Side-chain replacements in a nanobody against a RelE/ParE family toxin

A site that mixes charged and greasy side chains poses a chemical problem: a binder must cover nonpolar surface without leaving polar groups stripped of water and unpaired. The target here is a bacterial type II toxin-antitoxin system toxin of the RelE/ParE family, and the binder is a nanobody. All structures and binding effects below are computed, and none is measured.

Target sequence: MPRMGWSVKFLNDAVRKEFKDLPKDIAARFQQIFRLVEEEGPTAVSMPNARHIKNDIWEFRAKGKDGIARGLFVSMRGENYVVLRFFVKKTQQTPPQEIRLAEKRLLEVFNA

Starting nanobody: EVQLVESGGGLVQAGGSLRLSCVASGITFGDGFTAWYRQPPGNERDWVATIISDLTAYADSVKGRFTVSRDNAKNTLYLQMNSLEPEDTATYYCWDLRHQIWGQGTLVTVSS

Numbering is sequential along each chain, without an antibody scheme. Every replacement is in the binder, and each step is compared with the parent, the best design so far. The starting design has no reliably predicted binding mode.

The first step combines F33Y in CDR1, D54Y in CDR2 and H99R in CDR3, and the variant is predicted to gain affinity. A defined complex appears. Binder Tyr33 rests on the target's helical Leu106 and Phe110 and hydrogen-bonds through its backbone to target Asp56. Binder Tyr54 lies against target Arg100, while Arg99 finds no lasting partner. Credit cannot be divided, and all three replacements are carried forward.

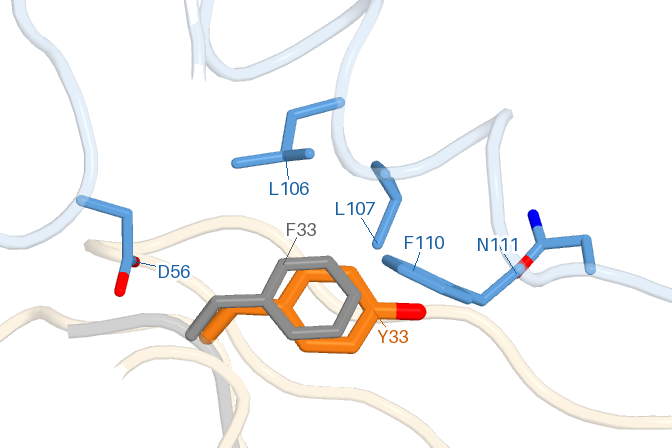
F33Y near target Asp56, Leu106 and Phe110, with the old side chain gray, the new one orange and target residues blue. The close-ups each come from a single predicted structure, whose polar contacts are dashed; some don't hold up in repeat predictions, and the text doesn't count them.

With G32A in CDR1, the predicted grip is tighter than before. Alanine only grazes target Asp56, but binder Tyr33 now packs against the loop residues Asn55 and Asp56, and binder Asp31 trades a backbone hydrogen bond to Asn55 for packing. Alanine, less flexible than glycine, may steady CDR1. It joins the parent.

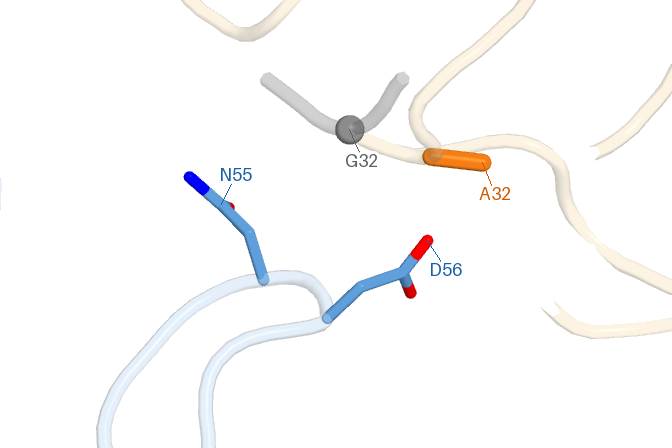
G32A beside target Asn55 and Asp56.

Y33H greatly weakens the modelled interface. Tyrosine reaches target Asn55, Asp56, Ile57 and Leu106 and hydrogen-bonds to Glu103; with histidine, no reliable complex remains. The smaller, more polar ring probably cannot span these partners.

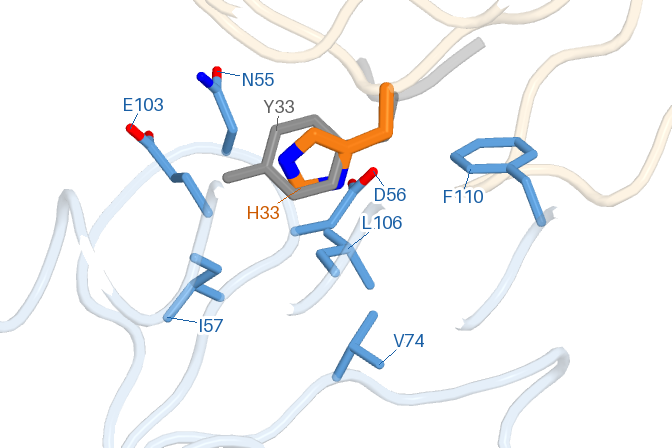
Y33H among target Asn55, Asp56, Ile57, Glu103 and Leu106.

R98M in CDR3 yields a binder predicted to be improved. Methionine keeps arginine's packing on target Asp56 and its main-chain bond to Arg77, and adds the strand residues Val74 and Met76, plausibly a good match for a flexible nonpolar chain. Binder Gln100 gains a hydrogen bond to Arg77, although some packing on target Phe110 and Asn111 is lost. This variant becomes the parent.

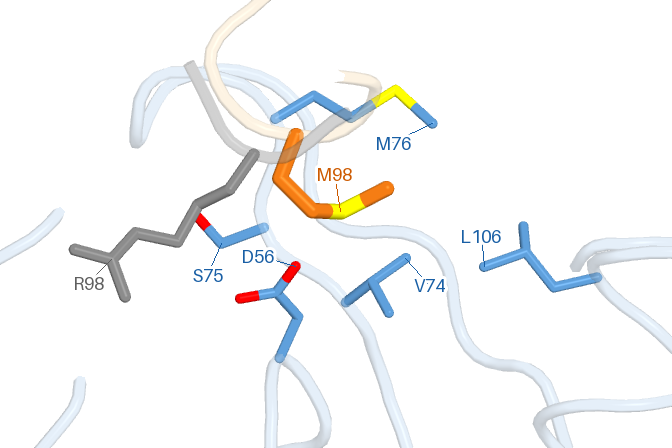
R98M near target Asp56, Val74 and Met76.

Here the reversion A32G sharply lowers predicted binding. Neither residue does more than brush the target, but binder Asp31, Tyr33 and Met98 lose packing on target Asn55, Glu103 and Met76, respectively. New contacts elsewhere do not compensate, consistent with alanine supporting the loop's shape.

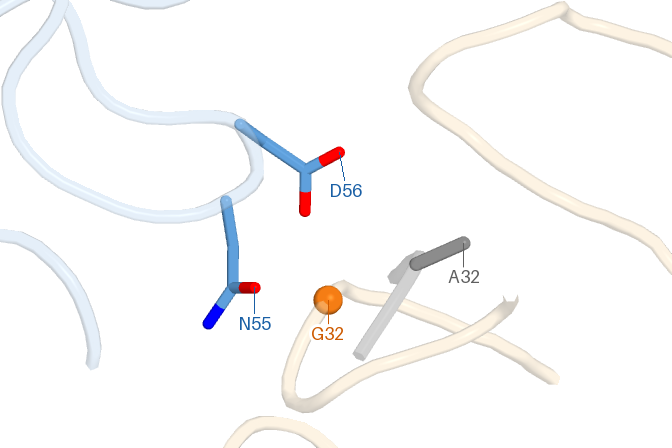
A32G beside target Asn55 and Asp56.

Combining A32G with I52G and S53G in CDR2 is expected to cost affinity. The binder shifts: position 52 gives up target Glu103, Leu106 and Leu107, Gly53 bonds through its backbone to Asp56, and CDR1 forms hydrogen bonds with Arg77. The loss is smaller than with A32G alone, but the parent stays.

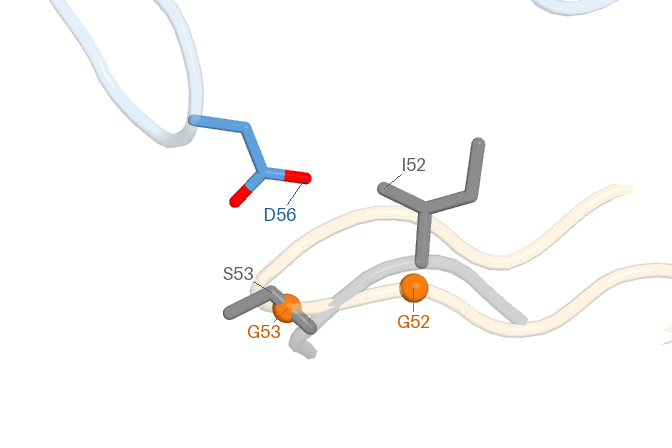
I52G and S53G near target Asp56, with the old binder laid onto the new pose.

With A32G, Y33L and M98R together, the computed grip is much looser. Leu33 touches target Leu106 and Phe110 but lacks tyrosine's bond to Glu103, and Arg98 loses Val74, Met76 and the main-chain link to Arg77. Since A32G is costly alone, the other replacements' shares are unclear.

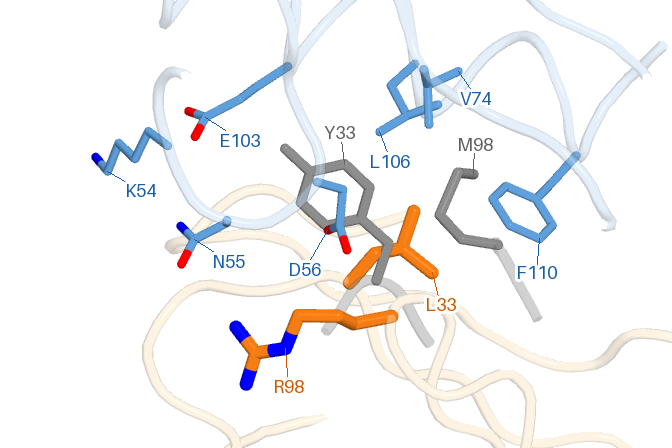
Y33L and M98R near target Asp56, Val74, Glu103, Leu106 and Phe110.

The set D31A, A32S, L97A and R99I severely weakens the modelled interface, leaving no dependable pose. In the parent, Asp31 packs against target Asn55 and the CDR3 residue Leu97 against Phe110. Shortening both may remove useful surface, though no replacement is isolated.

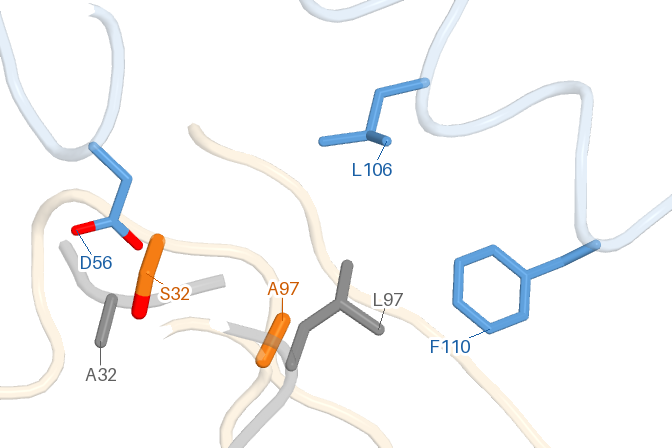
L97A and A32S near target Asp56, Leu106 and Phe110, with the variant laid onto the parent's pose.

A57Q in CDR2 gives a binder predicted to be badly impaired. Alanine's methyl group sits against target Leu107, and with glutamine no convincing complex forms. A longer, polar side chain probably fits poorly at this close nonpolar contact.

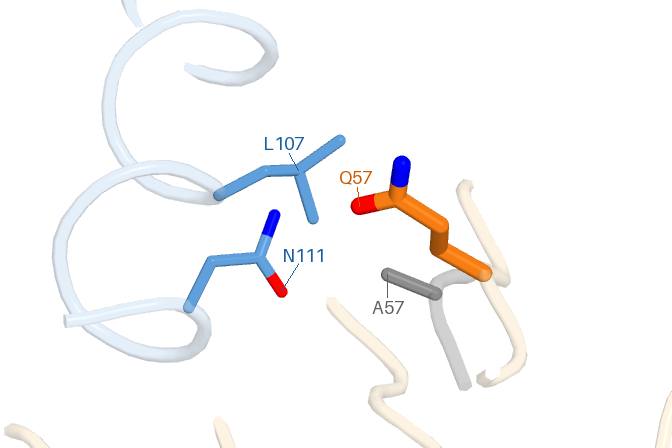
A57Q near target Leu107 and Asn111.

On its own, I52G lowers predicted binding steeply. Isoleucine covers target Glu103, Leu106 and Leu107, and without it the pose becomes uncertain. This parent appears to depend on that packing.

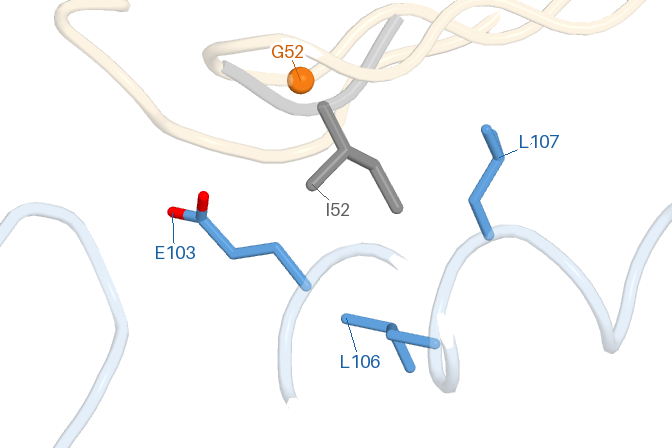
I52G near target Glu103, Leu106 and Leu107, with the variant laid onto the parent's pose.

The variant with G30N, I52G, S53G and M98R is predicted to gain affinity. Asn30, Gly52 and Gly53 make only glancing contacts. Arg98 gives up target Val74 and Met76 but forms a salt bridge with Asp56 and retains the main-chain bond to Arg77. Binder Asp31 now pairs its backbone with that of Asp56, Tyr33 loses its own backbone bond there, and Tyr33 and Ala35 gain packing on target Phe110. Because I52G alone is harmful, the benefit seems to depend on the combination, perhaps through a reseating of the loops. All four pass into the parent.

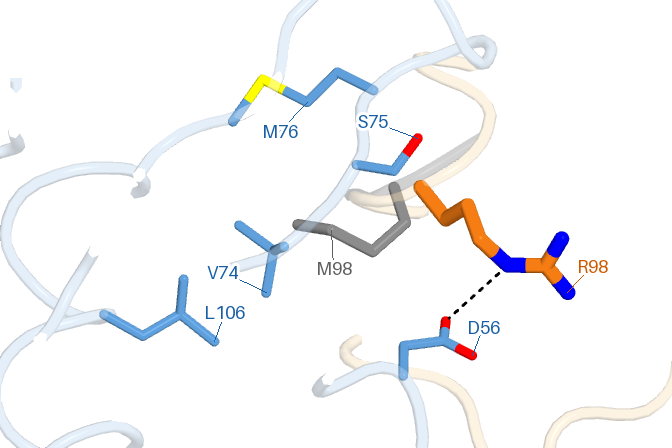
M98R near target Asp56, Val74 and Met76.

With N30G, G52I and L97F, the predicted grip is far looser. Ile52 again covers the target helix, and Phe97 adds Val109 to leucine's partners, Val74, Met76, Leu106 and Phe110. However, binder Asp31 loses its main-chain bond to target Asp56, and Tyr54 its backbone bond to Glu103. The added bulk may displace the loops, so more packing need not help.

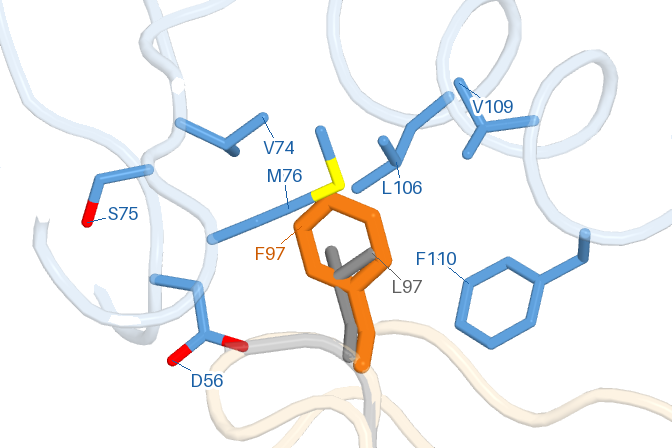
L97F among target Val74, Met76, Leu106, Val109 and Phe110.

A32K greatly weakens the modelled interface. Lysine forms no salt bridge with target Asp56 and, like alanine, merely skims it. Binder Asp31 loses its main-chain bond to that residue while Tyr33 regains one. The contacts explain the size of the loss poorly, but a long side chain may disturb CDR1.

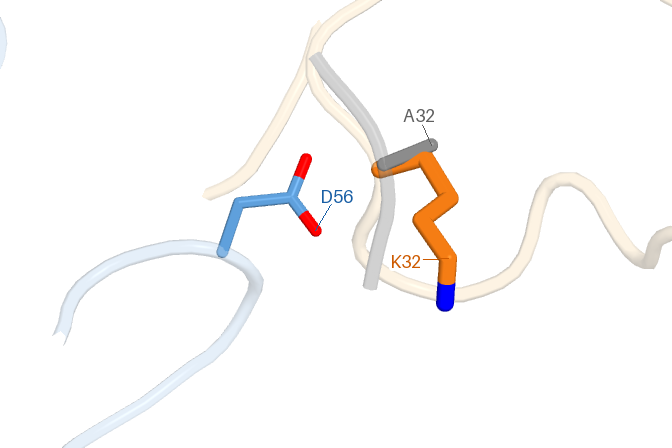
A32K beside target Asp56.

Y54E gives a binder predicted to be about equivalent, and the parent is retained. Glutamate loses tyrosine's hydrogen bond to target Lys54 and its packing on Glu103, but keeps the contact with Arg100 and the backbone bond to Glu103. The ring thus appears dispensable.

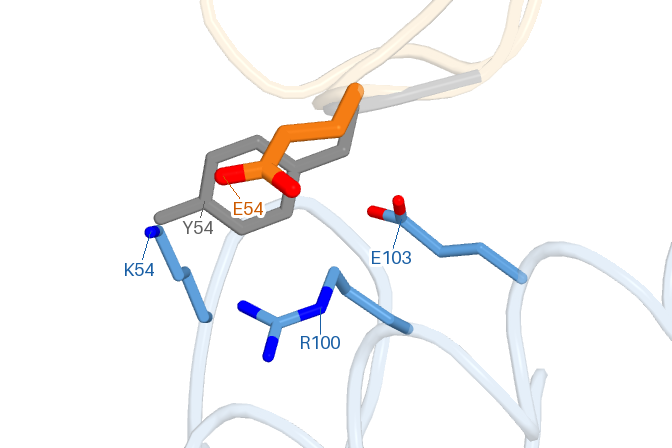
Y54E near target Lys54, Arg100 and Glu103.

Here Y33R drastically lowers predicted binding, and no credible pose survives. Arginine could in principle pair with target Asp56 or Glu103, but it probably replaces tyrosine poorly against nonpolar Ile57, Leu106 and Phe110.

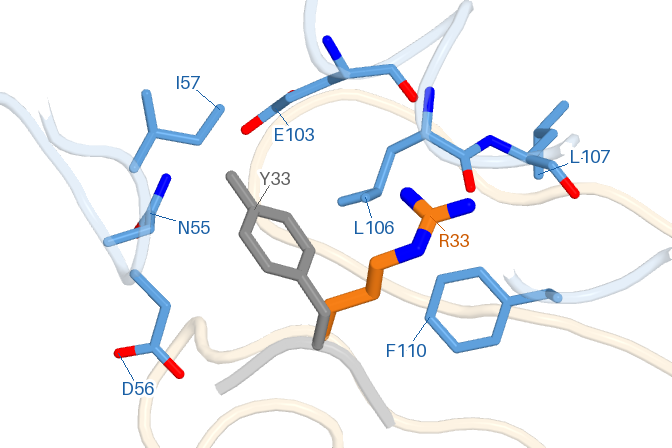
Y33R among target Asp56, Ile57, Glu103, Leu106 and Phe110, with the variant laid onto the parent's pose.

The D31S, A32R, A35G and A57W variant is expected to lose much of its affinity, and its placement is unresolved. It removes the methyl group of Ala35 from target Phe110 and puts large residues beside Asp56 and Leu107. Crowding would fit the single replacements at 32 and 57, but blame cannot be assigned.

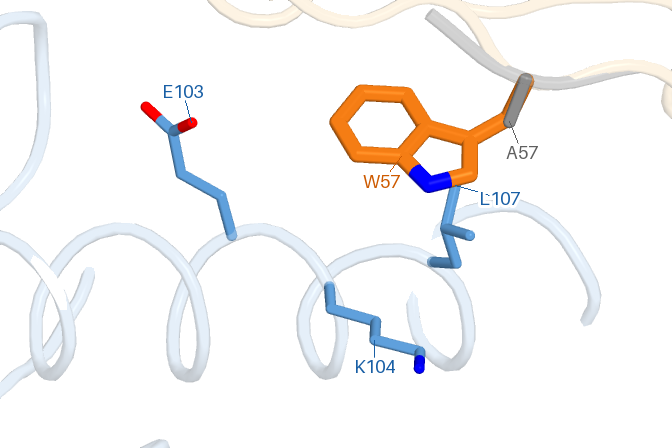
A57W near target Glu103, Lys104 and Leu107, with the variant laid onto the parent's pose.

With A35L in CDR1, the computed grip is much looser. Alanine lies against target Phe110, whereas leucine yields no reliable complex. Both are nonpolar, so a lack of room is the likely cause.

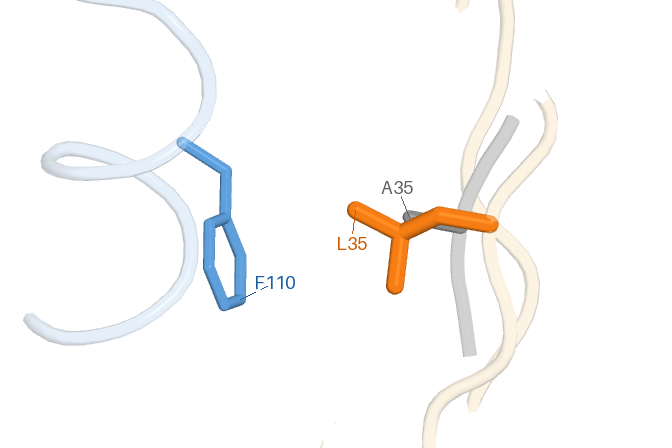
A35L beside target Phe110.

L97Y severely weakens the modelled interface, leaving no well-defined pose. Leucine nestles among target Val74, Met76, Leu106 and Phe110. Tyrosine probably overfills this greasy patch and may bury an unpaired hydroxyl.

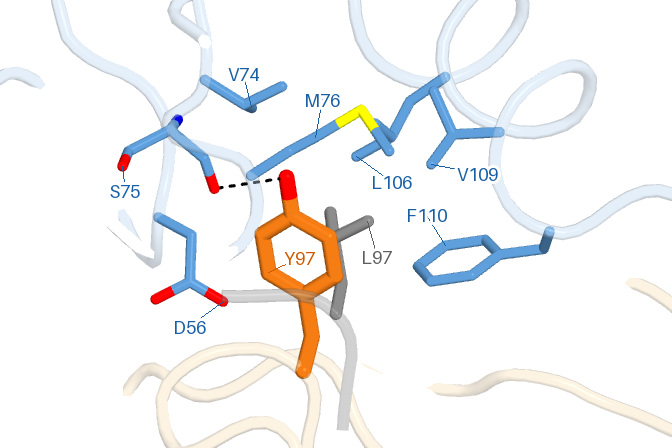
L97Y among target Val74, Met76, Leu106 and Phe110.

D31T, T34L, L97T and R98M together give a binder predicted to be heavily impaired, with no dependable complex. Thr97 is smaller and more polar than leucine, Met98 cannot form the salt bridge to target Asp56, and the CDR1 replacements alter residues touching Asn55 and Phe110. Any of these could contribute, and the earlier benefit of R98M does not ensure one in this setting.

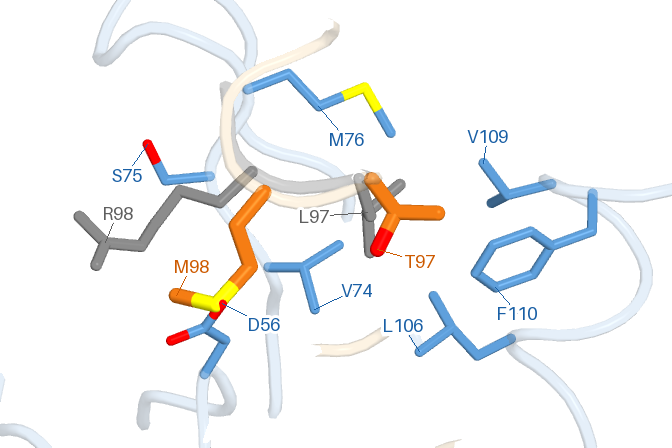
L97T and R98M near target Asp56, Val74, Met76 and Phe110, with the variant laid onto the parent's pose.

The best design overall is the parent established at step eleven. It differs from the start by G30N, G32A, F33Y, I52G, S53G, D54Y and H99R, and is predicted to bind far better, with a confidently modelled interface.

Final nanobody: EVQLVESGGGLVQAGGSLRLSCVASGITFNDAYTAWYRQPPGNERDWVATIGGYLTAYADSVKGRFTVSRDNAKNTLYLQMNSLEPEDTATYYCWDLRRQIWGQGTLVTVSS

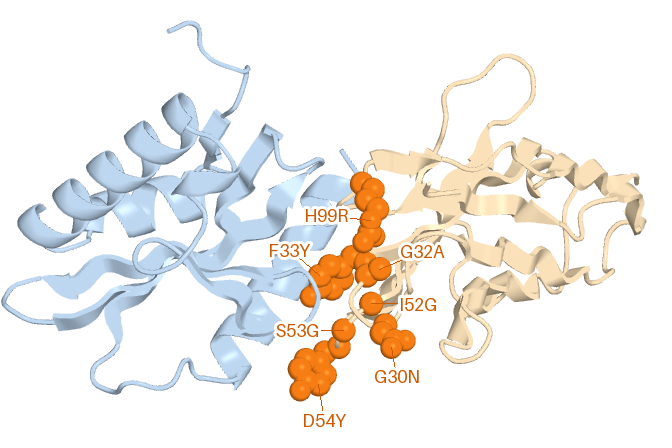
The final complex, with the target pale blue, the binder pale orange and side chains that differ from the start as orange spheres.

The predictions favor close nonpolar cover of target Leu106, Leu107 and Phe110, with polar pairing at the neighboring loops. Binder position 33 favors tyrosine, which both packs and hydrogen-bonds to Glu103, over histidine or arginine. Position 97 favors a medium aliphatic residue against Val74, Met76 and the helix. Alanine suits 35 and 57, where room seems scarce, and 32, where both glycine and lysine fare badly. The binder's framework Tyr37 and Trp47, never varied, also engage Phe110.

On the polar side, the best model has main-chain bonds from binder Asp31 to target Asp56 and from Arg98 to Arg77, plus a salt bridge from Arg98 to Asp56. Position 54 accepts tyrosine or glutamate. The preferences at 52 and 98 depend on the surrounding sequence, so these are best judged in combination. The predictions argue against enlarging the small alanines, putting an aromatic ring at 97, or adding packing at the expense of backbone hydrogen bonds.